Ranking minibinder variants against an HTH arsR-type domain-containing protein

The site on this HTH arsR-type domain-containing protein posed a problem of mixed chemistry. Its helices and loops placed aliphatic side chains among histidines, acids and bases, and an 86-residue helical minibinder had to complement them all with one surface.

Target sequence: MNDQIIRVTRALNHPIRIQILYYLNDNQKSSVNNLVKQFDVSQPAISRHLRILEEAKLVKSEQVKQERYYSLEDKHVIKILDVLRRHVNEDF

Starting binder: SRRKRLRKMIQELFSILLEIAPEKEKKPLRKAQKETMKAFEKGGAKGAAKTALKNFDKMKISKTEASLALGVIAFKGGGNILEEEQ

Computed backbone of the complex, before any changes:
């Protein structure tokens, strides 16, 4: 459990990774190329963010033909993030 | 007050965990919730996080969501559990 806590909290300690999670929640799945278009970061940076999120088991990927698509591992992560955001102005 | 808001936050996190837990784990998870809230009243967010961690290690619940919930509790309590576990 402790290793999972560290991995998850480190993965969430970057604003772009939070934004990716919410984007995938709104759009179900997305390719690396589409995420590059949506965010002001390079393709290597997006791929690194997705690897960090996947290693924390926050996102999953699947290969469909020539494209790798990413989606949320479980949408309940978003519910937990919403709880955090509702309480952020309470001395975070 | 901050204490009332933290109590509510922990209760919301347990509600989400109960929603996703297998049926066999729901009764133990409700018991874990009660123990965690008691630990919160004694030791604040740090006490709650330690008690929840101990209970979750014994359970077959989603590790990702449980780990995130524990991380949020520890972070709102000043990050104590993560710093002590290094």
């Amino acid at each position: 459990m402790n290793d999972q806590i560290i991995r998850v909290t480190r993965a969430l300690n970057h604003p772009i990774r939070i934004q990716i999670l919410y984007y995938l929640n709104d759009n179900q799945k997305s390719s690396v190329n589409n995420l590059v278009k949506q965010f002001d970061v390079s393709q290597p940076a997006i791929s690194r963010h997705l690897r960090i999120l996947e290693e924390a088991k926050l996102v999953k990927s699947e290969q469909v033909k020539q494209e790798r698509y990413y989606s949320l591992e479980d949408k309940h992560v978003i519910k937990i993030l919403d709880v955090l955001r509702r309480h952020v102005n309470e001395d975070f | 007050s901050r204490r009332k808001r933290l109590r509510k936050m922990i209760q919301e996190l347990f509600s989400i965990l109960l929603e996703i837990a297998p049926e066999k784990e729901k009764k133990p998870l409700r018991k874990a919730q009660k123990e965690t809230m008691k630990a919160f009243e004694k030791g604040g967010a740090k006490g709650a996080a330690k008690t929840a961690l101990k209970n979750f290690d014994k359970m077959k619940i989603s590790k990702t969501e449980a780990s995130l919930a524990l991380g949020v509790i520890a972070f709102k309590g000043g990050g104590n559990i993560l710093e002590e576990e290094q």

All structures and changes in binding here were computed, not measured. Each mutant was built on the best design so far and compared with it. Residues belong to the binder unless marked as the target's.

Mutant 1. With K63L, predicted affinity stayed about where it was. K63, on helix 4, had only grazed target M1 and Q4, so there may have been little to lose. The mutant could not be placed reliably, leaving the leucine's contacts unknown, and it was not kept.

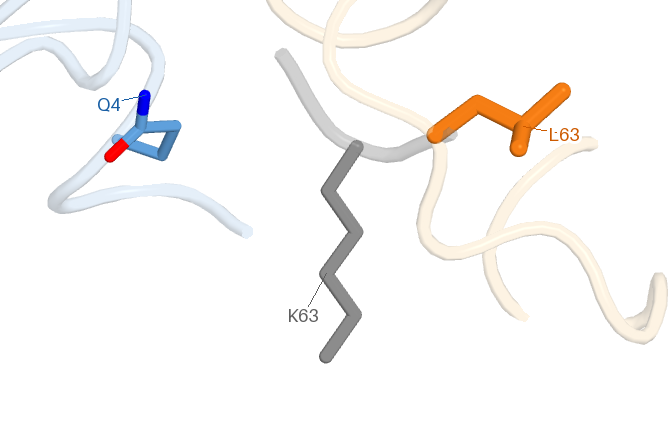
K63L near target Q4, with the old side chain gray, the new one orange and the target's residues blue. Only one of the repeated predictions is pictured each time, with dashes for its possible hydrogen bonds; the text counts only contacts that most of the models share.

Mutant 2. The L13V/T64W/S67F variant, modelled with the target, seemed a weaker binder and was dropped. L13 on helix 1 had rested against target I80 and V83. On helix 4, T64 had skimmed the surface around target K57, and S67 had sat against target Q4 and I5. Two new aromatic rings could have crowded the interface, but without a trustworthy pose or separate mutants the cause stayed open.

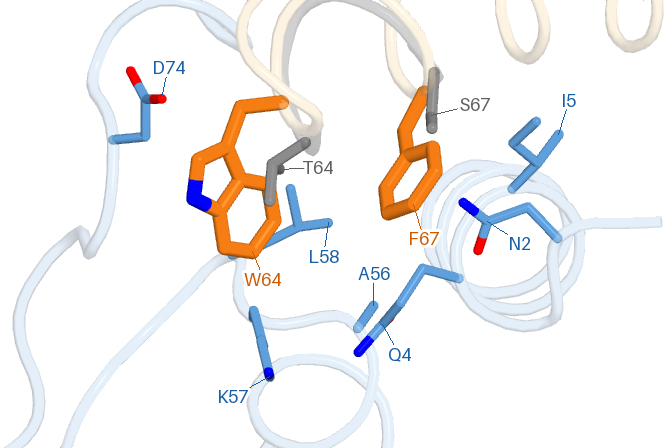
T64W and S67F with target Q4, I5, K57 and L58.

Mutant 3. With E65L in place, the binder was predicted to outbind the starting design by a wide margin. The glutamate on helix 4 had lain against target H76, V77 and I80, close to the like charge of target D74. Leucine kept the first three contacts, probably relieving repulsion and avoiding the cost of stripping water from a carboxylate. Elsewhere, F56 gained target M1 and K76 gained target L84, while F75 lost target F92. E65L was carried forward.

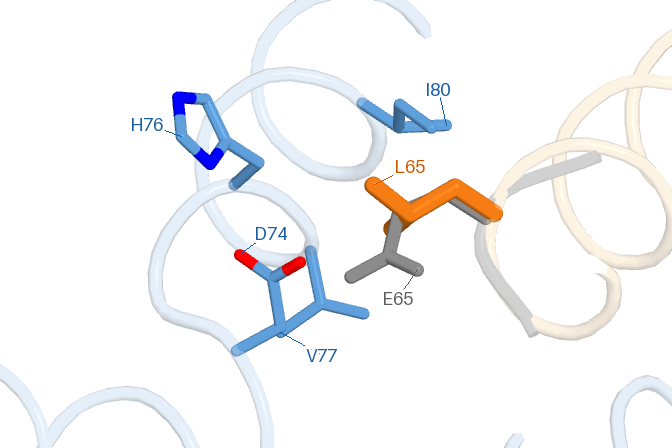
E65L with target D74, H76, V77 and I80.

Mutant 4. L65Y was unfavorable for predicted binding. Tyrosine retained leucine's partners, added contact with target D74 and hydrogen bonded to the backbone of target D74 and V77. Taken with the glutamate result, this suggested that the spot suited a moderately sized nonpolar side chain better than a charged or bulky, polar-tipped one. L65 stayed.

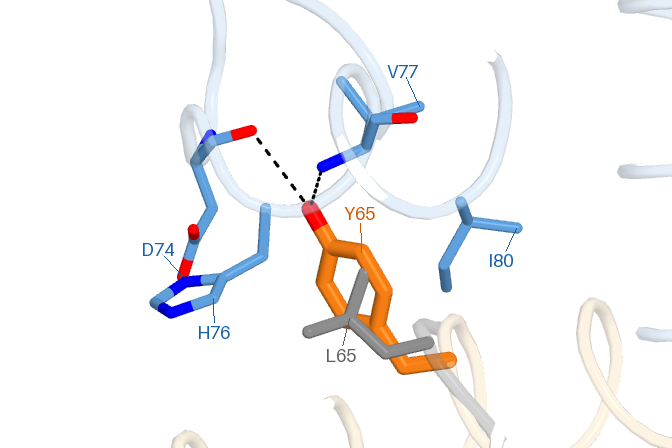
L65Y with target D74, H76, V77 and I80.

Mutant 5. E85L: a better predicted binder, and it was kept. E85 on helix 5 had made no lasting contact, whereas L85 hydrogen bonded through its backbone to target N2. That bond does not require leucine, so the contacts only partly explained the gain. The new side chain may have helped this end of the binder settle against the target.

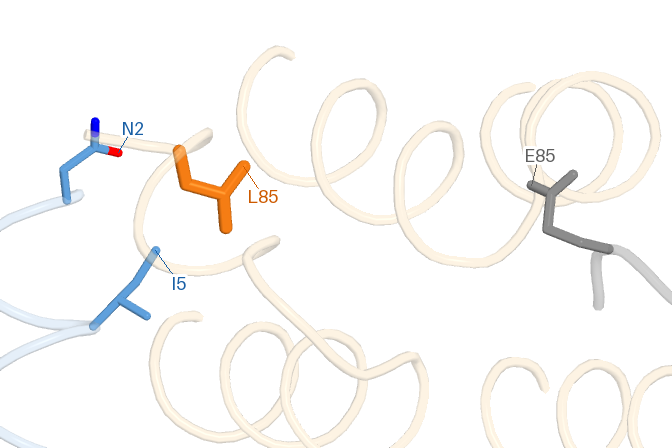
E85L near target N2 and I5, with the old binder laid onto the new pose.

Mutant 6. With T64Y, computed affinity fell. In the best design so far, T64 had hydrogen bonded to target Q4. Tyrosine gave that up to lean on target K57, and nearby A66 lost target M1. The ring was perhaps too large for this part of helix 4, and threonine was retained.

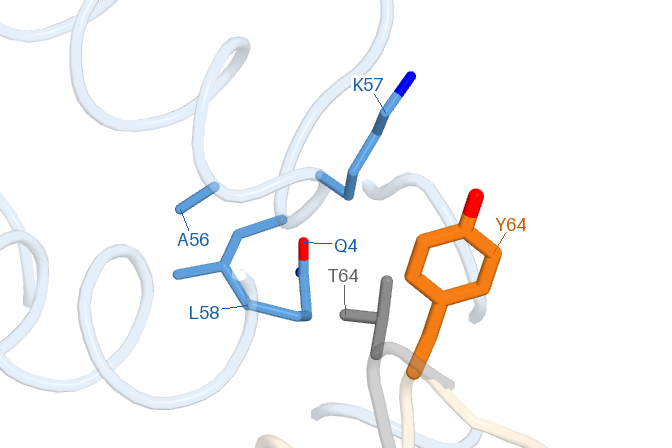
T64Y with target Q4, A56, K57 and L58.

Mutant 7. The modelled D57K variant seemed no different as a binder and was set aside. D57 on helix 3 had brushed target M1, and lysine lay more fully against it. K76 gained a hydrogen bond to the backbone of target V88, while L13 lost target I80. The sign of the charge at position 57 apparently mattered little.

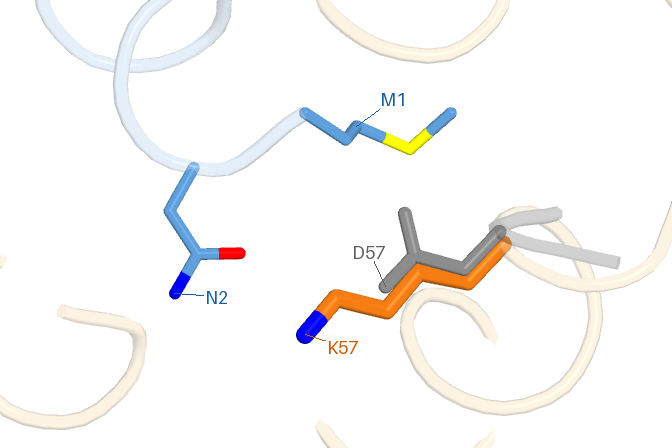
D57K beside target M1 and N2.

Mutant 8. With L70A in place, the binder was predicted to underperform the best design so far. L70 on helix 4 had covered target M1 and I5, and alanine held on to neither. L53 and L85 picked up contact with target I5, though L85 lost its bond to target N2. The rearrangement seemingly could not replace leucine's hydrophobic cover, so L70 stayed.

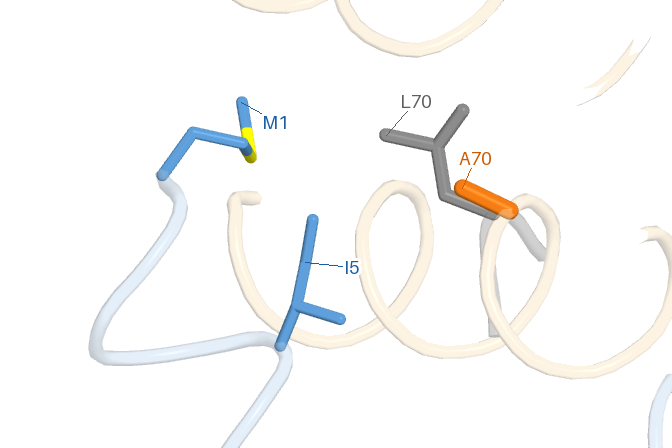
L70A with target M1 and I5.

Mutant 9. M9S was unfavorable for modelled binding and was discarded. M9 on helix 1 had lain against target H87. Serine hydrogen bonded to that histidine instead, while E12 lost its own bond to it. The likely net effect was one hydrogen bond traded for another, with methionine's packing forfeited.

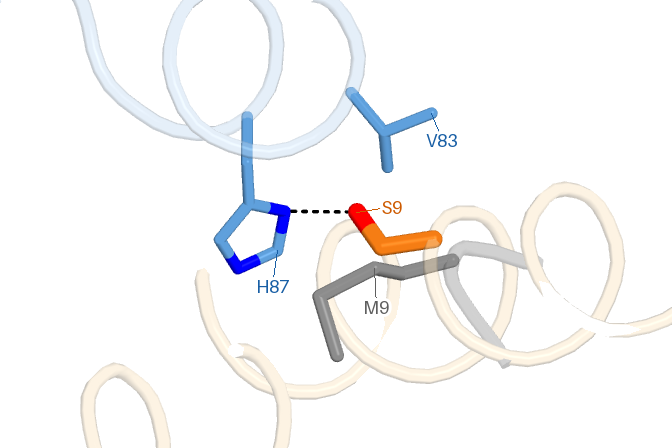
M9S with target V83 and H87.

Mutant 10. L13I: essentially no change in predicted binding. Leucine had contacted target I80 and V83, while the beta-branched isoleucine only just reached target V83. The thinner contact carried no clear penalty, suggesting some latitude in side-chain shape here. L13 was retained.

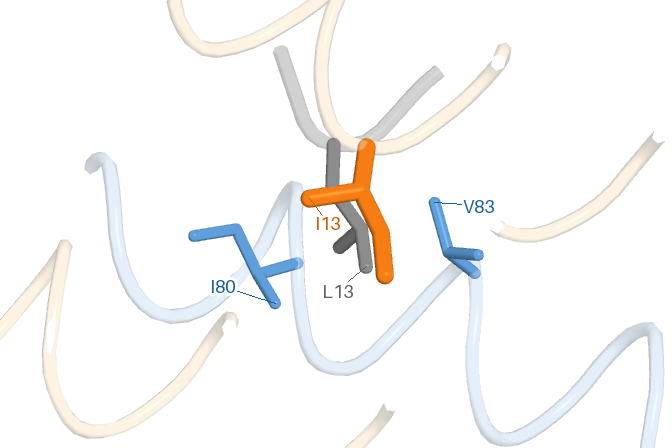
L13I with target I80 and V83.

Mutant 11. With M9R/V72A/Q86R, predicted affinity fell sharply, and none of the three was kept. M9 had contacted target H87, V72 on helix 4 had met target L84, and the terminal Q86 had touched target I6. No dependable pose emerged. Lost hydrophobic packing and added positive charge were both plausible causes, but the mutations could not be judged separately.

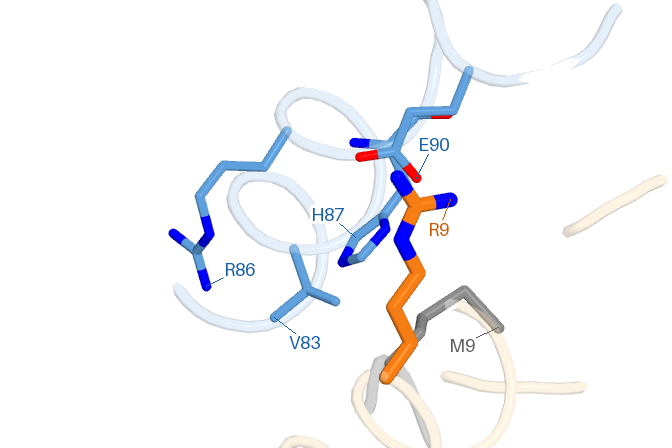
M9R near target V83, R86, H87 and E90, with the variant laid onto the earlier design's pose.

Mutant 12. The A49F variant, modelled in the complex, seemed a stronger binder and was carried forward. A49 on helix 3 had had no steady partner, but phenylalanine reached target I5, and L85 settled against target N2, I5 and I6. Fuller burial of this patch presumably outweighed the lost contacts of L13 with target I80, T64 with target Q4 and L70 with target M1.

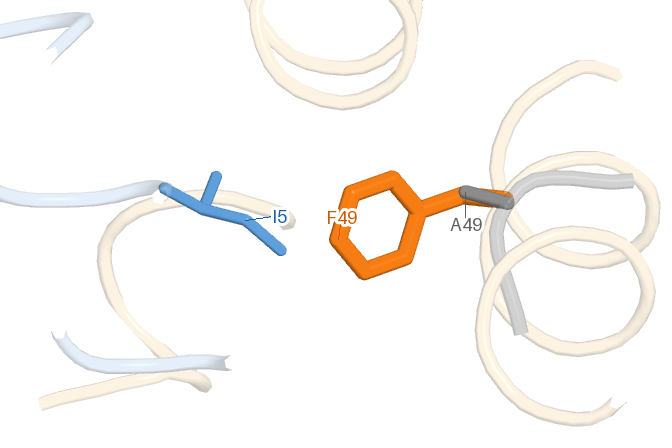
A49F beside target I5.

Mutant 13. With F75L in place, the binder was predicted to roughly match the best design so far. Phenylalanine on helix 4 had lain against target L84, whereas leucine met target T9 and L12. Exchanging one patch for another looked like an even trade, and the mutation was not adopted.

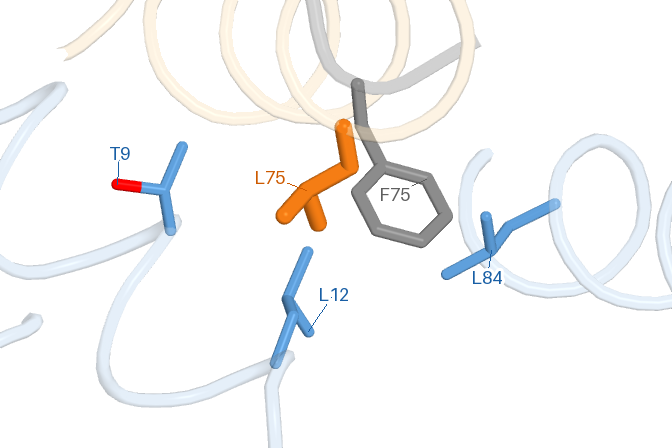
F75L with target T9, L12 and L84.

Mutant 14. E12Q/L13G was strongly unfavorable for computed binding and was rejected. Both original helix 1 residues had contacted target V83, and E12 had hydrogen bonded to target H87. Glycine removes a hydrophobic side chain and tends to destabilize helices, while glutamine removes a charge near target R86. Either could have mattered, and the mutant's pose was too uncertain to help.

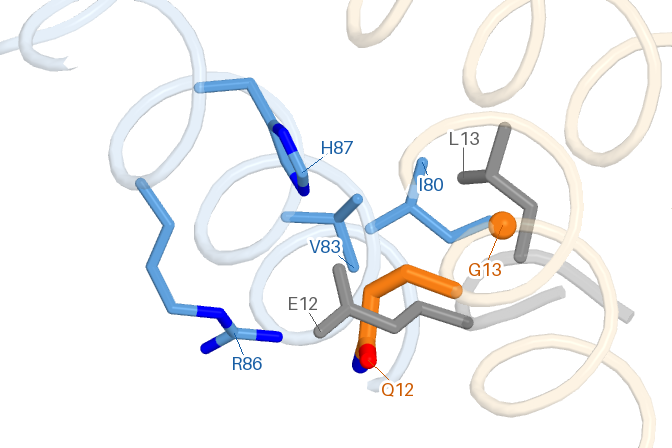
E12Q/L13G near target I80, V83, R86 and H87, with the variant laid onto the earlier design's pose.

Mutant 15. K76V: no appreciable change in predicted binding, so lysine stayed. K76 on helix 4 had contacted target L84 and H87, bonded to the latter's backbone and formed a salt bridge with target D91. Valine merely skimmed that surface, while F75 gained target V88 and R5 lost target E90. Lysine's polar contacts may have been worth little in competition with water.

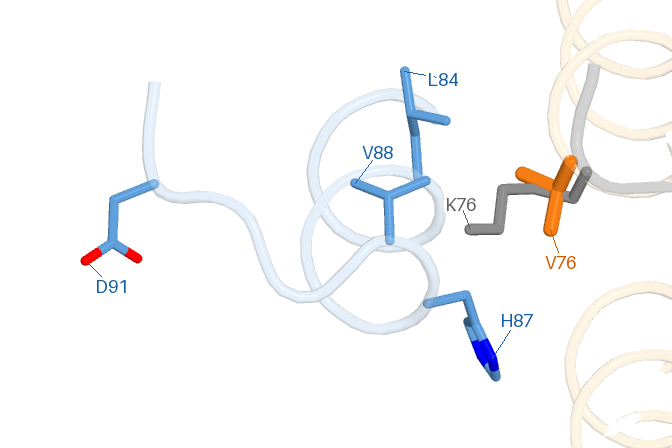
K76V with target L84, H87, V88 and D91.

Mutant 16. With I20A/G71A, predicted affinity rose, and both mutations were kept. Position 20 on helix 1 still contacted target H76, now joined by I16 and E19. L13 regained target I80, although F49 lost target I5. Position 71 on helix 4 grazed target I5 and T9 before and after. A smaller residue 20 may have let helix 1 sit closer, and replacing glycine may have steadied helix 4, but neither was tested alone.

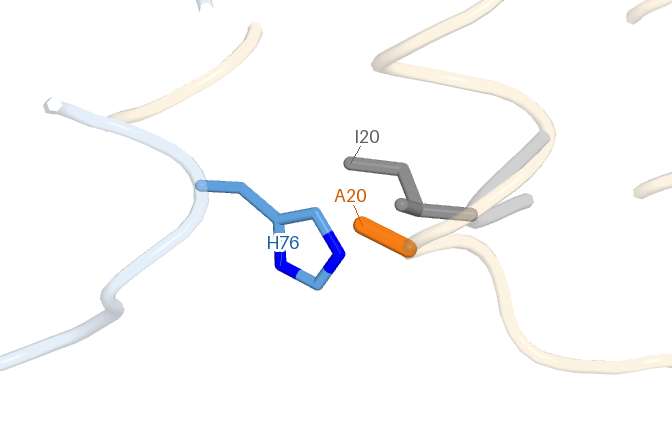
I20A beside target H76.

Mutant 17. The modelled D57E/L68R/F75L variant seemed a stronger binder and was kept. L68 on helix 4 had contacted target V8, V77 and I80. Arginine lay along target L58 and I80, hydrogen bonded to the backbone of target K57 and formed a salt bridge with target D74, a plausible use of its aliphatic stem and charged tip. Position 75 moved from target L84 to target T9, L12 and N13, while E57 remained marginal near target M1 and N2. F49 also regained target I5. F75L alone had been neutral in an earlier background, but no mutant isolated the source of this gain.

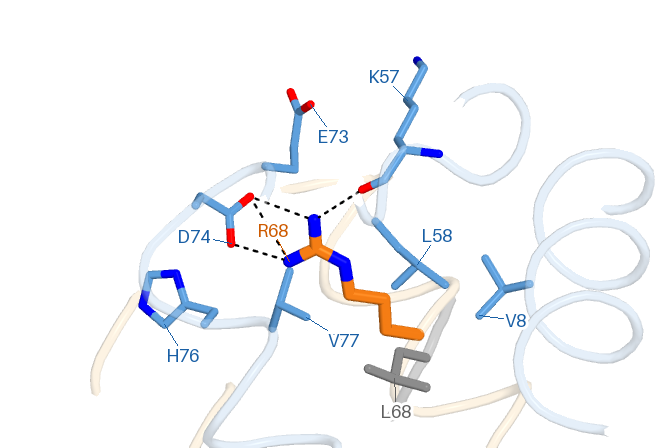
L68R with target V8, K57, L58, D74 and V77.

The best design overall was mutant 17, carrying I20A/A49F/D57E/E65L/L68R/G71A/F75L/E85L. It was predicted to bind far better than the start, with a confidently modelled interface.

Final binder: SRRKRLRKMIQELFSILLEAAPEKEKKPLRKAQKETMKAFEKGGAKGAFKTALKNFEKMKISKTLASRALAVIALKGGGNILEELQ

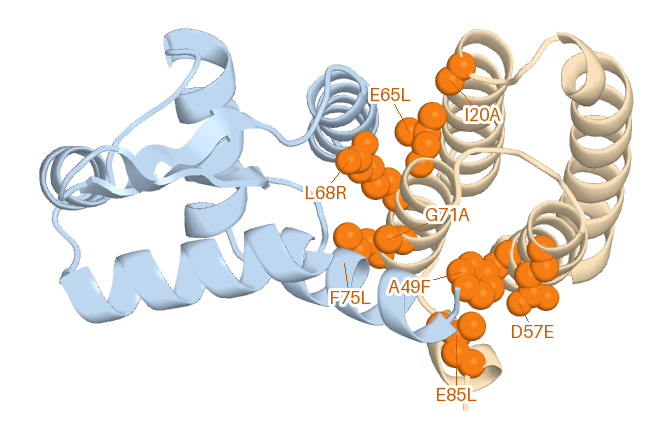
The final complex, with the target pale blue, the binder pale orange and side chains that differ from the start as orange spheres.

The predictions favored, most clearly, leucine at position 65 against target H76 and I80, with no acid crowding target D74. They also favored substantial hydrophobic side chains at 49, 70 and 85 around target I5, and methionine at 9 against target H87. Support for arginine at 68, alanines at 20 and 71, valine at 72 and the E12 and L13 pair came only from combined mutations, while 57, 75 and 76 tolerated the single substitutions tried. The changes to avoid were tyrosine at 64 or 65, truncation at 9 or 70 and, less certainly, glycine at 13.